# A helical minibinder against a bacterial DUF2958 protein

The binder covered a mixed surface of a bacterial DUF2958 domain-containing protein: exposed strands, the loops around them and a neighboring helix, with hydrophobic side chains lying among charged ones. The effects on binding described here were estimated from computed structures and have not been checked by experiment.

Target sequence: MQLITEEVLKILLANGLKSACDPDHDPYPVIKLFTPDANATWLISEAHPGEPDILFGLCDLGLGFPELGSVRLSEIEAIRGAIGLPVERDIHFKAERPISEYARLALVTRSITV

Starting binder, 77 residues: NPGMSVREQIYELQRLKSLLYSGDEAAAREAYARIRAMAESPDPLVSKGALYAQILYLESRGEGPEEIVRLYERLLQ

In the starting model, the binder's first helix lay across the target's strands, pairing R7 with target E46 and K17 with target E67. Binder D43 and L45, at the start of the third helix, met the target helix bearing R104, while K48, Y52 and L75 gathered around target loop residue F65. Each step mutated the best design so far and was compared with it.

## Step 1: Q14→N/A37→V/Y52→R

With Q14→N/A37→V/Y52→R, predicted affinity was lower. In the binder's first helix, Q14 had rested on target G69 and S70 and hydrogen-bonded to the S70 backbone; the shorter asparagine kept only G69. R52 stayed against target F65 and added a salt bridge to target E67, while position 37 remained off the interface. Losing the S70 bond may have mattered, but no mutation was isolated here.

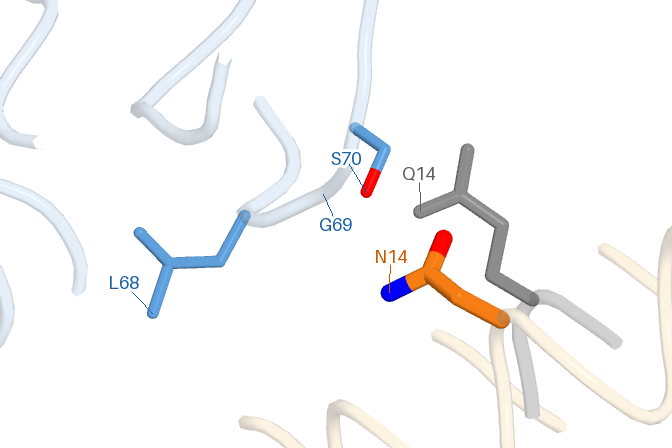
Binder Q14→N beside target L68, G69 and S70, with the old side chain gray, the new one orange and target residues blue. Dashes in these pictures mark polar contacts in a single prediction; the text counts only contacts that most of the models share.

## Step 2: L45→V

L45→V was expected to hurt binding severely. The binder's leucine had nestled against target A103, R104 and L107, and with valine the binder could no longer be placed reliably. Valine is shorter, branches close to the backbone and is less comfortable in a helix, so it probably could not cover the same patch.

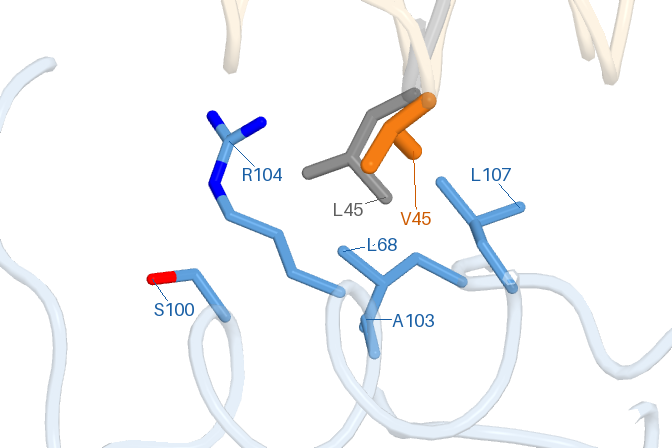
Binder L45→V, overlaid on the earlier pose, with target L68, S100, A103, R104 and L107.

## Step 3: L45→A

Predicted affinity was also far lower with L45→A, and the binding arrangement was again uncertain. Alanine suits a helix well, so helix preference alone could not explain both results. The likelier common cause was the loss of leucine's hydrophobic reach toward target A103 and L107.

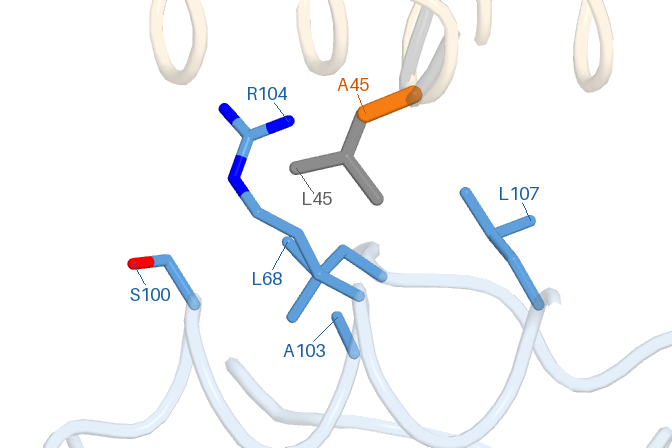
Binder L45→A, superimposed on the earlier pose, near target A103, R104 and L107.

## Step 4: E8→N/P44→A/L45→A

The combination E8→N/P44→A/L45→A gave a much lower predicted affinity and no dependable model of the complex. Binder E8 had lacked a steady partner, and P44 had only grazed target R104 and L107. Since L45→A alone had produced the same kind of result, little could be learned about its companions.

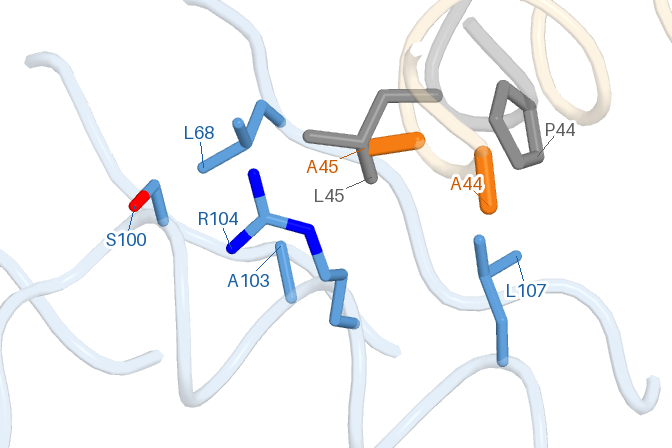
Binder P44→A/L45→A with target L68, S100, A103, R104 and L107.

## Step 5: E8→H/L45→V/L76→Y

E8→H/L45→V/L76→Y was predicted to hurt greatly, leaving the binder's placement unresolved. In the fourth helix, binder L76 had just brushed target R110. The valine at 45 was enough to account for the drop, and neither added ring made up for it.

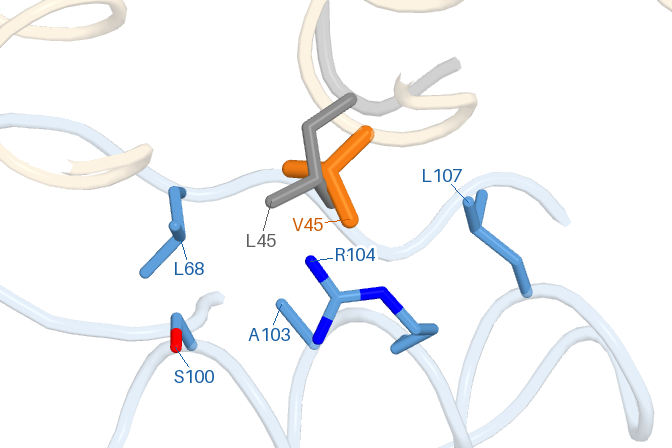
Binder L45→V facing target A103, R104 and L107.

## Step 6: S5→T/L45→E/L76→A

For S5→T/L45→E/L76→A, predicted affinity fell sharply and no trustworthy arrangement emerged. Binder S5, near target P23 and D24, had been peripheral, like L76. Glutamate at 45 could in principle pair with target R104, but it would also put a charge against the nonpolar A103 and L107. That mismatch was a plausible cause, though untested alone, and the starting design remained the best so far.

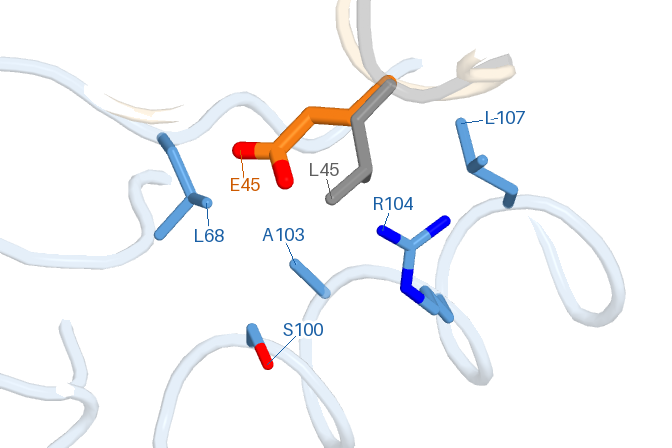
Binder L45→E, laid over the earlier pose, beside target A103, R104 and L107.

## Step 7: Q14→D

With Q14→D, predicted affinity was much higher. The binder's aspartate preserved the contacts with target G69 and S70, including the backbone hydrogen bond, and added a bond to the S70 side chain. A compact carboxylate can accept hydrogen bonds from both a backbone NH and a serine hydroxyl, which probably suited this spot on the strand.

Along the same helix, binder R7 left target F56 and bonded to the backbone of target H25, while binder Y11 engaged target S19. D14 was carried forward.

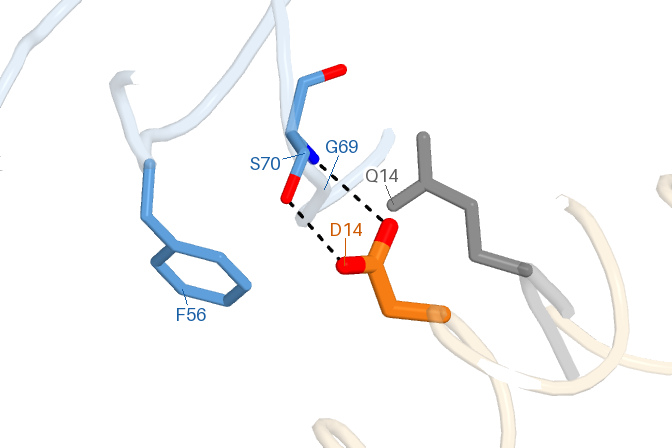
Binder Q14→D with target F56, G69 and S70.

## Step 8: D14→A/L45→I/Y72→H

D14→A/L45→I/Y72→H was expected to hurt badly, and the binder's position became uncertain. Alanine removed the carboxylate that had bonded to target S70. Isoleucine matched leucine's size but, like valine, branches near the backbone, and binder Y72 had only skimmed target F65. Either of the first two mutations could have been responsible.

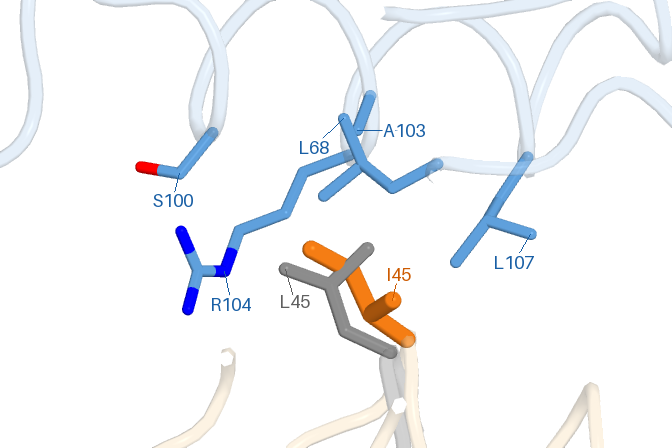
Binder L45→I near target A103, R104 and L107.

## Step 9: E8→M/Y11→V/D14→N

Predicted affinity was lower for E8→M/Y11→V/D14→N. Binder Y11 had touched target S19 and F56 and hydrogen-bonded to S19 and E46, whereas valine held no steady contact. N14, despite resembling aspartate in shape, lost the bonds to target S70 and only grazed L68 and G69. M8 lay against target P23, as E8 now did in the best design so far. The losses at 11 and 14 were both plausible contributors.

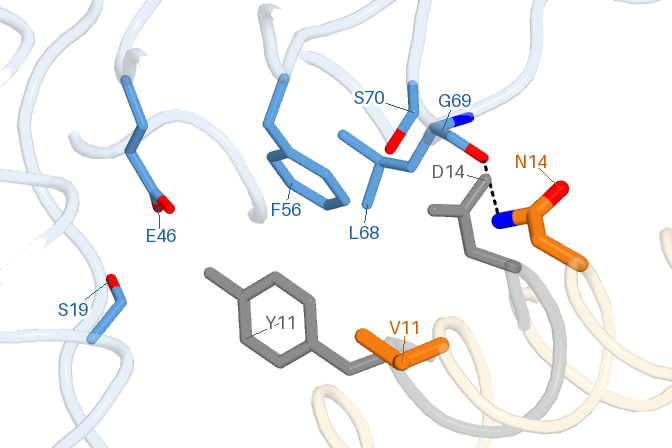
Binder Y11→V/D14→N with target S19, E46, F56, L68, G69 and S70.

## Step 10: Y52→V

Y52→V was expected to hurt. Valine in the binder's third helix still touched target F65 and E67, as tyrosine had, so the contact partners did not explain the decline. A broad aromatic ring may simply cover an exposed phenylalanine better than a small branched group can.

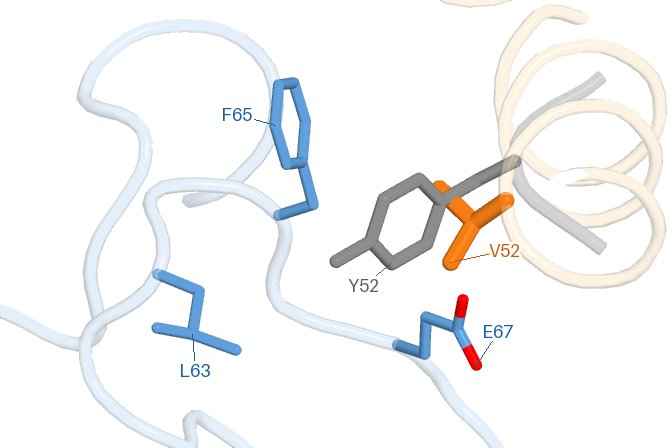
Binder Y52→V beside target L63, F65 and E67.

## Step 11: L75→G

L75→G lowered predicted affinity. The leucine in the binder's fourth helix had leaned on target F65, and glycine offered no side chain to do so. Binder Y72 came into contact with F65 but did not make up the difference. Lost hydrophobic cover and glycine's tendency to loosen helices could both have contributed.

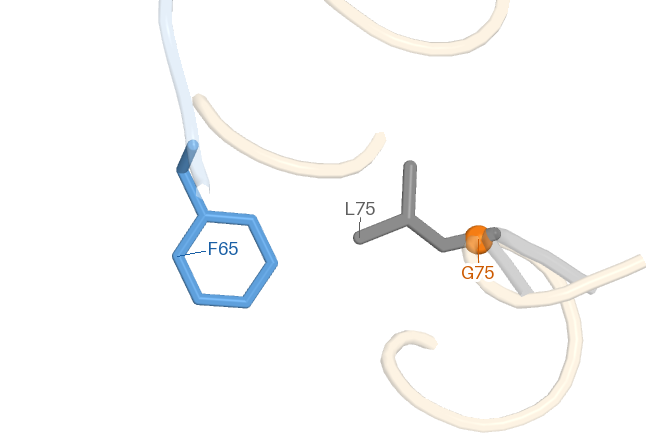
Binder L75→G and target F65.

## Step 12: R7→Y/E8→K/L45→A

With R7→Y/E8→K/L45→A, predicted affinity was far lower and the model gave no reliable placement. Binder R7 had formed salt bridges with target D26 and E46, which tyrosine cannot do, and lysine reversed the charge beside target P23. However, the presence of L45→A masked whatever those two mutations did.

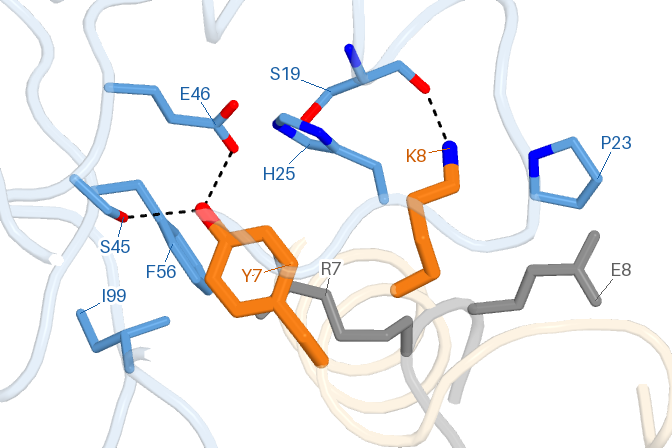
Binder R7→Y/E8→K with target S19, P23, H25, E46, F56 and I99.

## Step 13: E8→M/I10→Y/D43→E

E8→M/I10→Y/D43→E brought a large drop in predicted affinity. Yet each new residue kept its predecessor's partner: M8 touched target P23, Y10 touched target L68, and E43 paired with target R104. Elsewhere, binder Y11 lost target S19 and binder P44 lost target L107. The bulkier tyrosine or longer acid may have nudged the binder out of register, but the contacts left the size of the drop unexplained.

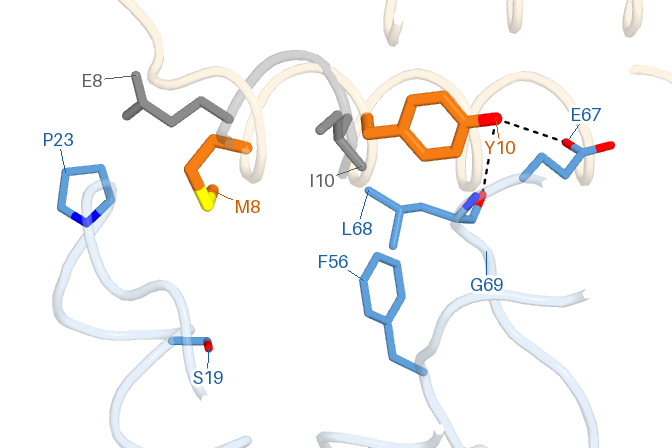
Binder E8→M/I10→Y near target P23, F56, L68 and G69.

## Step 14: D14→R

On its own, D14→R was predicted to hurt severely, and the complex could not be modeled with confidence. Arginine is long, positive and a hydrogen-bond donor, nearly the opposite of aspartate. It probably neither fitted the close approach to target G69 nor replaced the bonds accepted from target S70.

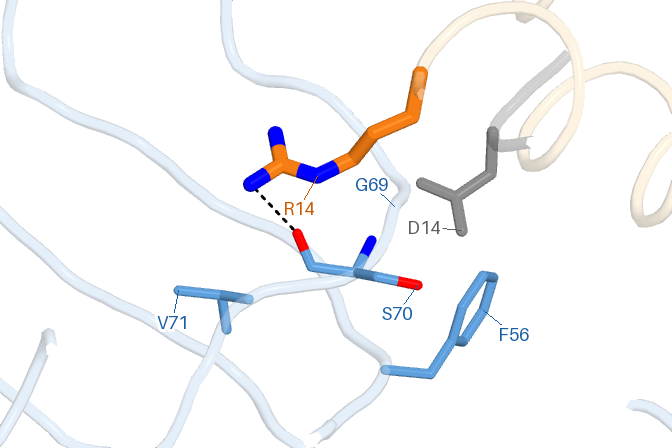
Binder D14→R with target F56, G69, S70 and V71.

## Step 15: Y52→R

Predicted affinity was lower with Y52→R. Arginine stayed against target F65 and formed a salt bridge with target E67, but binder K48 lost target L107 and binder Y11 lost its hydrogen bond to target S19. An exposed ion pair often gains little, since both charges are already well solvated. Together with the valine result, this suggested that the ring at 52 was worth more.

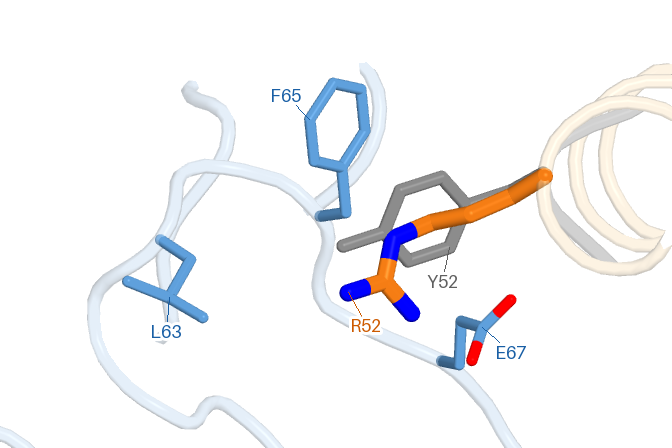
Binder Y52→R beside target L63, F65 and E67.

## Step 16: R7→M/E8→A/Y11→R

R7→M/E8→A/Y11→R was expected to help. Binder R7 had bonded to the target H25 backbone and paired with D26 and E46; methionine instead lay among target D24, D26, F56, I99 and S100. R11 gave up tyrosine's contact with target F56 but kept the bond to S19, formed a salt bridge with E46 and bonded to the backbones of P23 and H25. A8 stayed against target P23 and gained a backbone-to-backbone hydrogen bond with it.

In effect, the arginine's role moved one helical turn along, apparently freeing position 7 for hydrophobic contact. Binder S5, K17 and Y72 also gained contacts with target D24, the L68 backbone and F65, respectively. No single mutation could be credited, and all three were carried forward with D14.

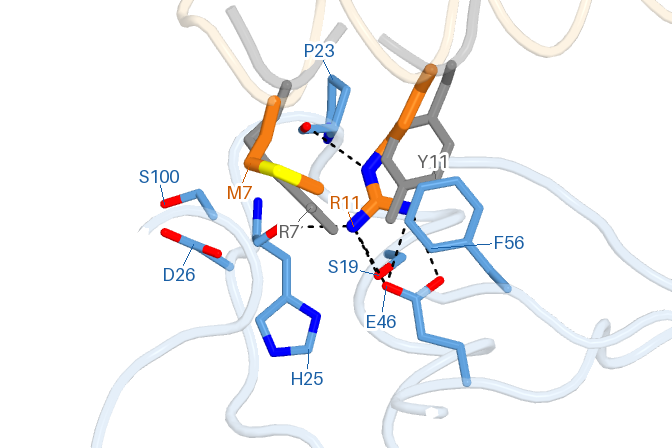
Binder R7→M/Y11→R with target S19, P23, H25, D26, E46, F56 and S100.

## Step 17: M7→R/D14→H/Y52→R

Predicted affinity was much lower after M7→R/D14→H/Y52→R. The restored R7 bonded to target H25 and E46 and touched F56 but lacked methionine's contacts with I99 and S100. Binder R11 lost target P23, and A8 lost its backbone bond to it, perhaps because two arginines now competed for one site. H14 bonded to the target L68 backbone and abandoned S70, while R52 again paired with target E67. Only the mutation at 52 had been tried alone, so the loss could not be apportioned.

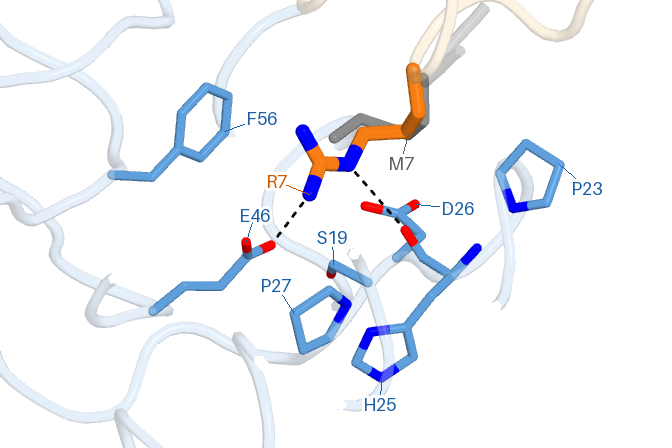
Binder M7→R near target P23, H25, D26, E46 and F56.

## Step 18: V6→E/M7→L/K48→I

V6→E/M7→L/K48→I was expected to hurt. Binder E6 turned a glancing contact with target R104 into a salt bridge, and I48 touched target L107 as lysine had. L7, however, kept only target D26, and the backbone bond between binder A8 and target P23 disappeared. Branched leucine may have lacked methionine's flexible reach toward target F56 and I99, though that mutation was not isolated.

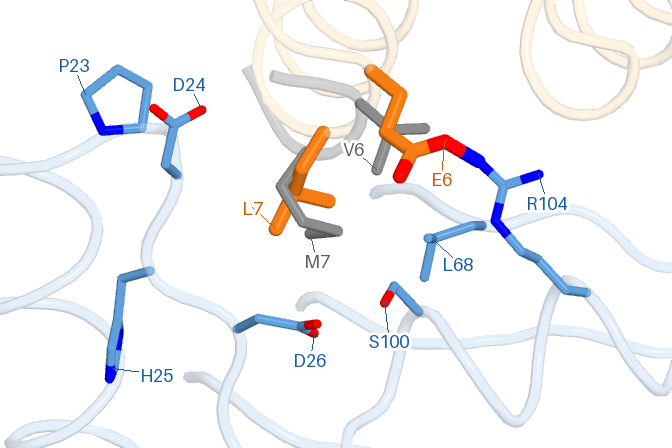
Binder V6→E/M7→L with target P23, D24, D26, S100 and R104.

## Step 19: V6→F/D43→H/L56→I

With V6→F/D43→H/L56→I, predicted affinity was lower. The binder's new phenylalanine reached target L68 and S100, but H43 lost the salt bridge to target R104, and I56 lost a faint contact with target E67. Binder K17 also gave up its bond to the target L68 backbone. Removing the acid opposite R104 was a reasonable suspect, although the combination left this open.

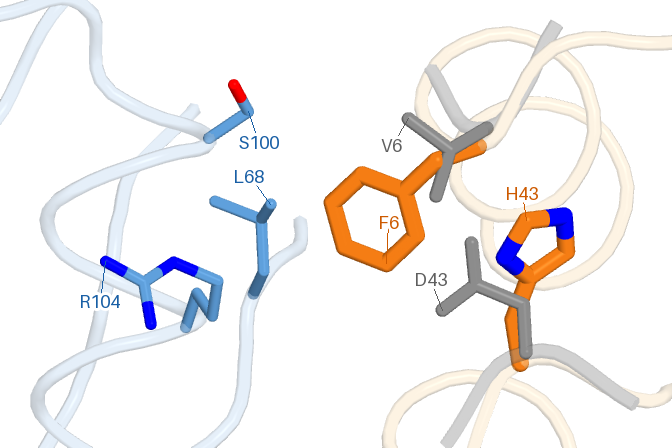
Binder V6→F/D43→H with target L68, S100 and R104.

## What this target wants from a binder

The best design overall came from step 16 and carried R7→M/E8→A/Y11→R/Q14→D. Its predicted affinity was much higher than that of the starting design, and its interface was modeled with confidence.

Final binder: NPGMSVMAQIRELDRLKSLLYSGDEAAAREAYARIRAMAESPDPLVSKGALYAQILYLESRGEGPEEIVRLYERLLQ

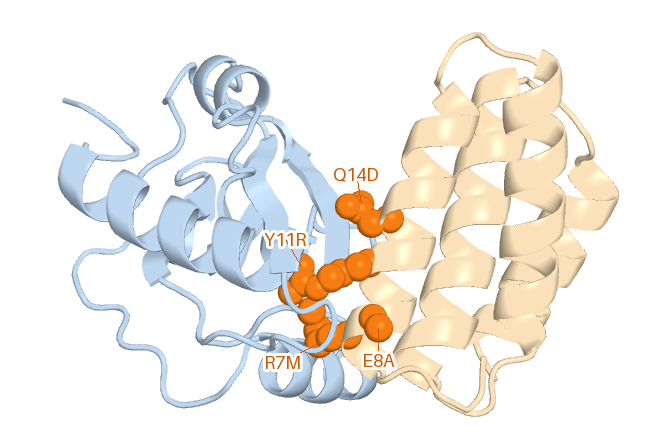
The whole final complex, with the target pale blue, the binder pale orange and side chains that differ from the start as orange spheres.

The predictions favored two features most clearly, each supported by single mutations. One was leucine at binder position 45, against target A103, R104 and L107. The other was aspartate at binder position 14, accepting hydrogen bonds from the backbone and side chain of target S70. Around target F65, they favored generous nonpolar cover from the binder's aromatic Y52 and aliphatic L75.

In the first helix, the favored arrangement was supported only as a set: flexible M7 toward target F56 and I99, small A8 against target P23, and R11 bridging target E46, S19 and the adjoining loop backbone. The final model also retained binder I10 on target L68 and the salt bridges from binder K17 to target E67 and binder D43 to target R104, though none was tested alone.

The predictions argued against shortening L45, placing arginine at 14, replacing the ring at 52 with valine or arginine, and stripping the side chain from 75. New salt bridges from binder positions 6 and 52 appeared only in designs with lower predicted affinity, so an added charge pair was a poor reason to disturb side chains that already fitted this surface.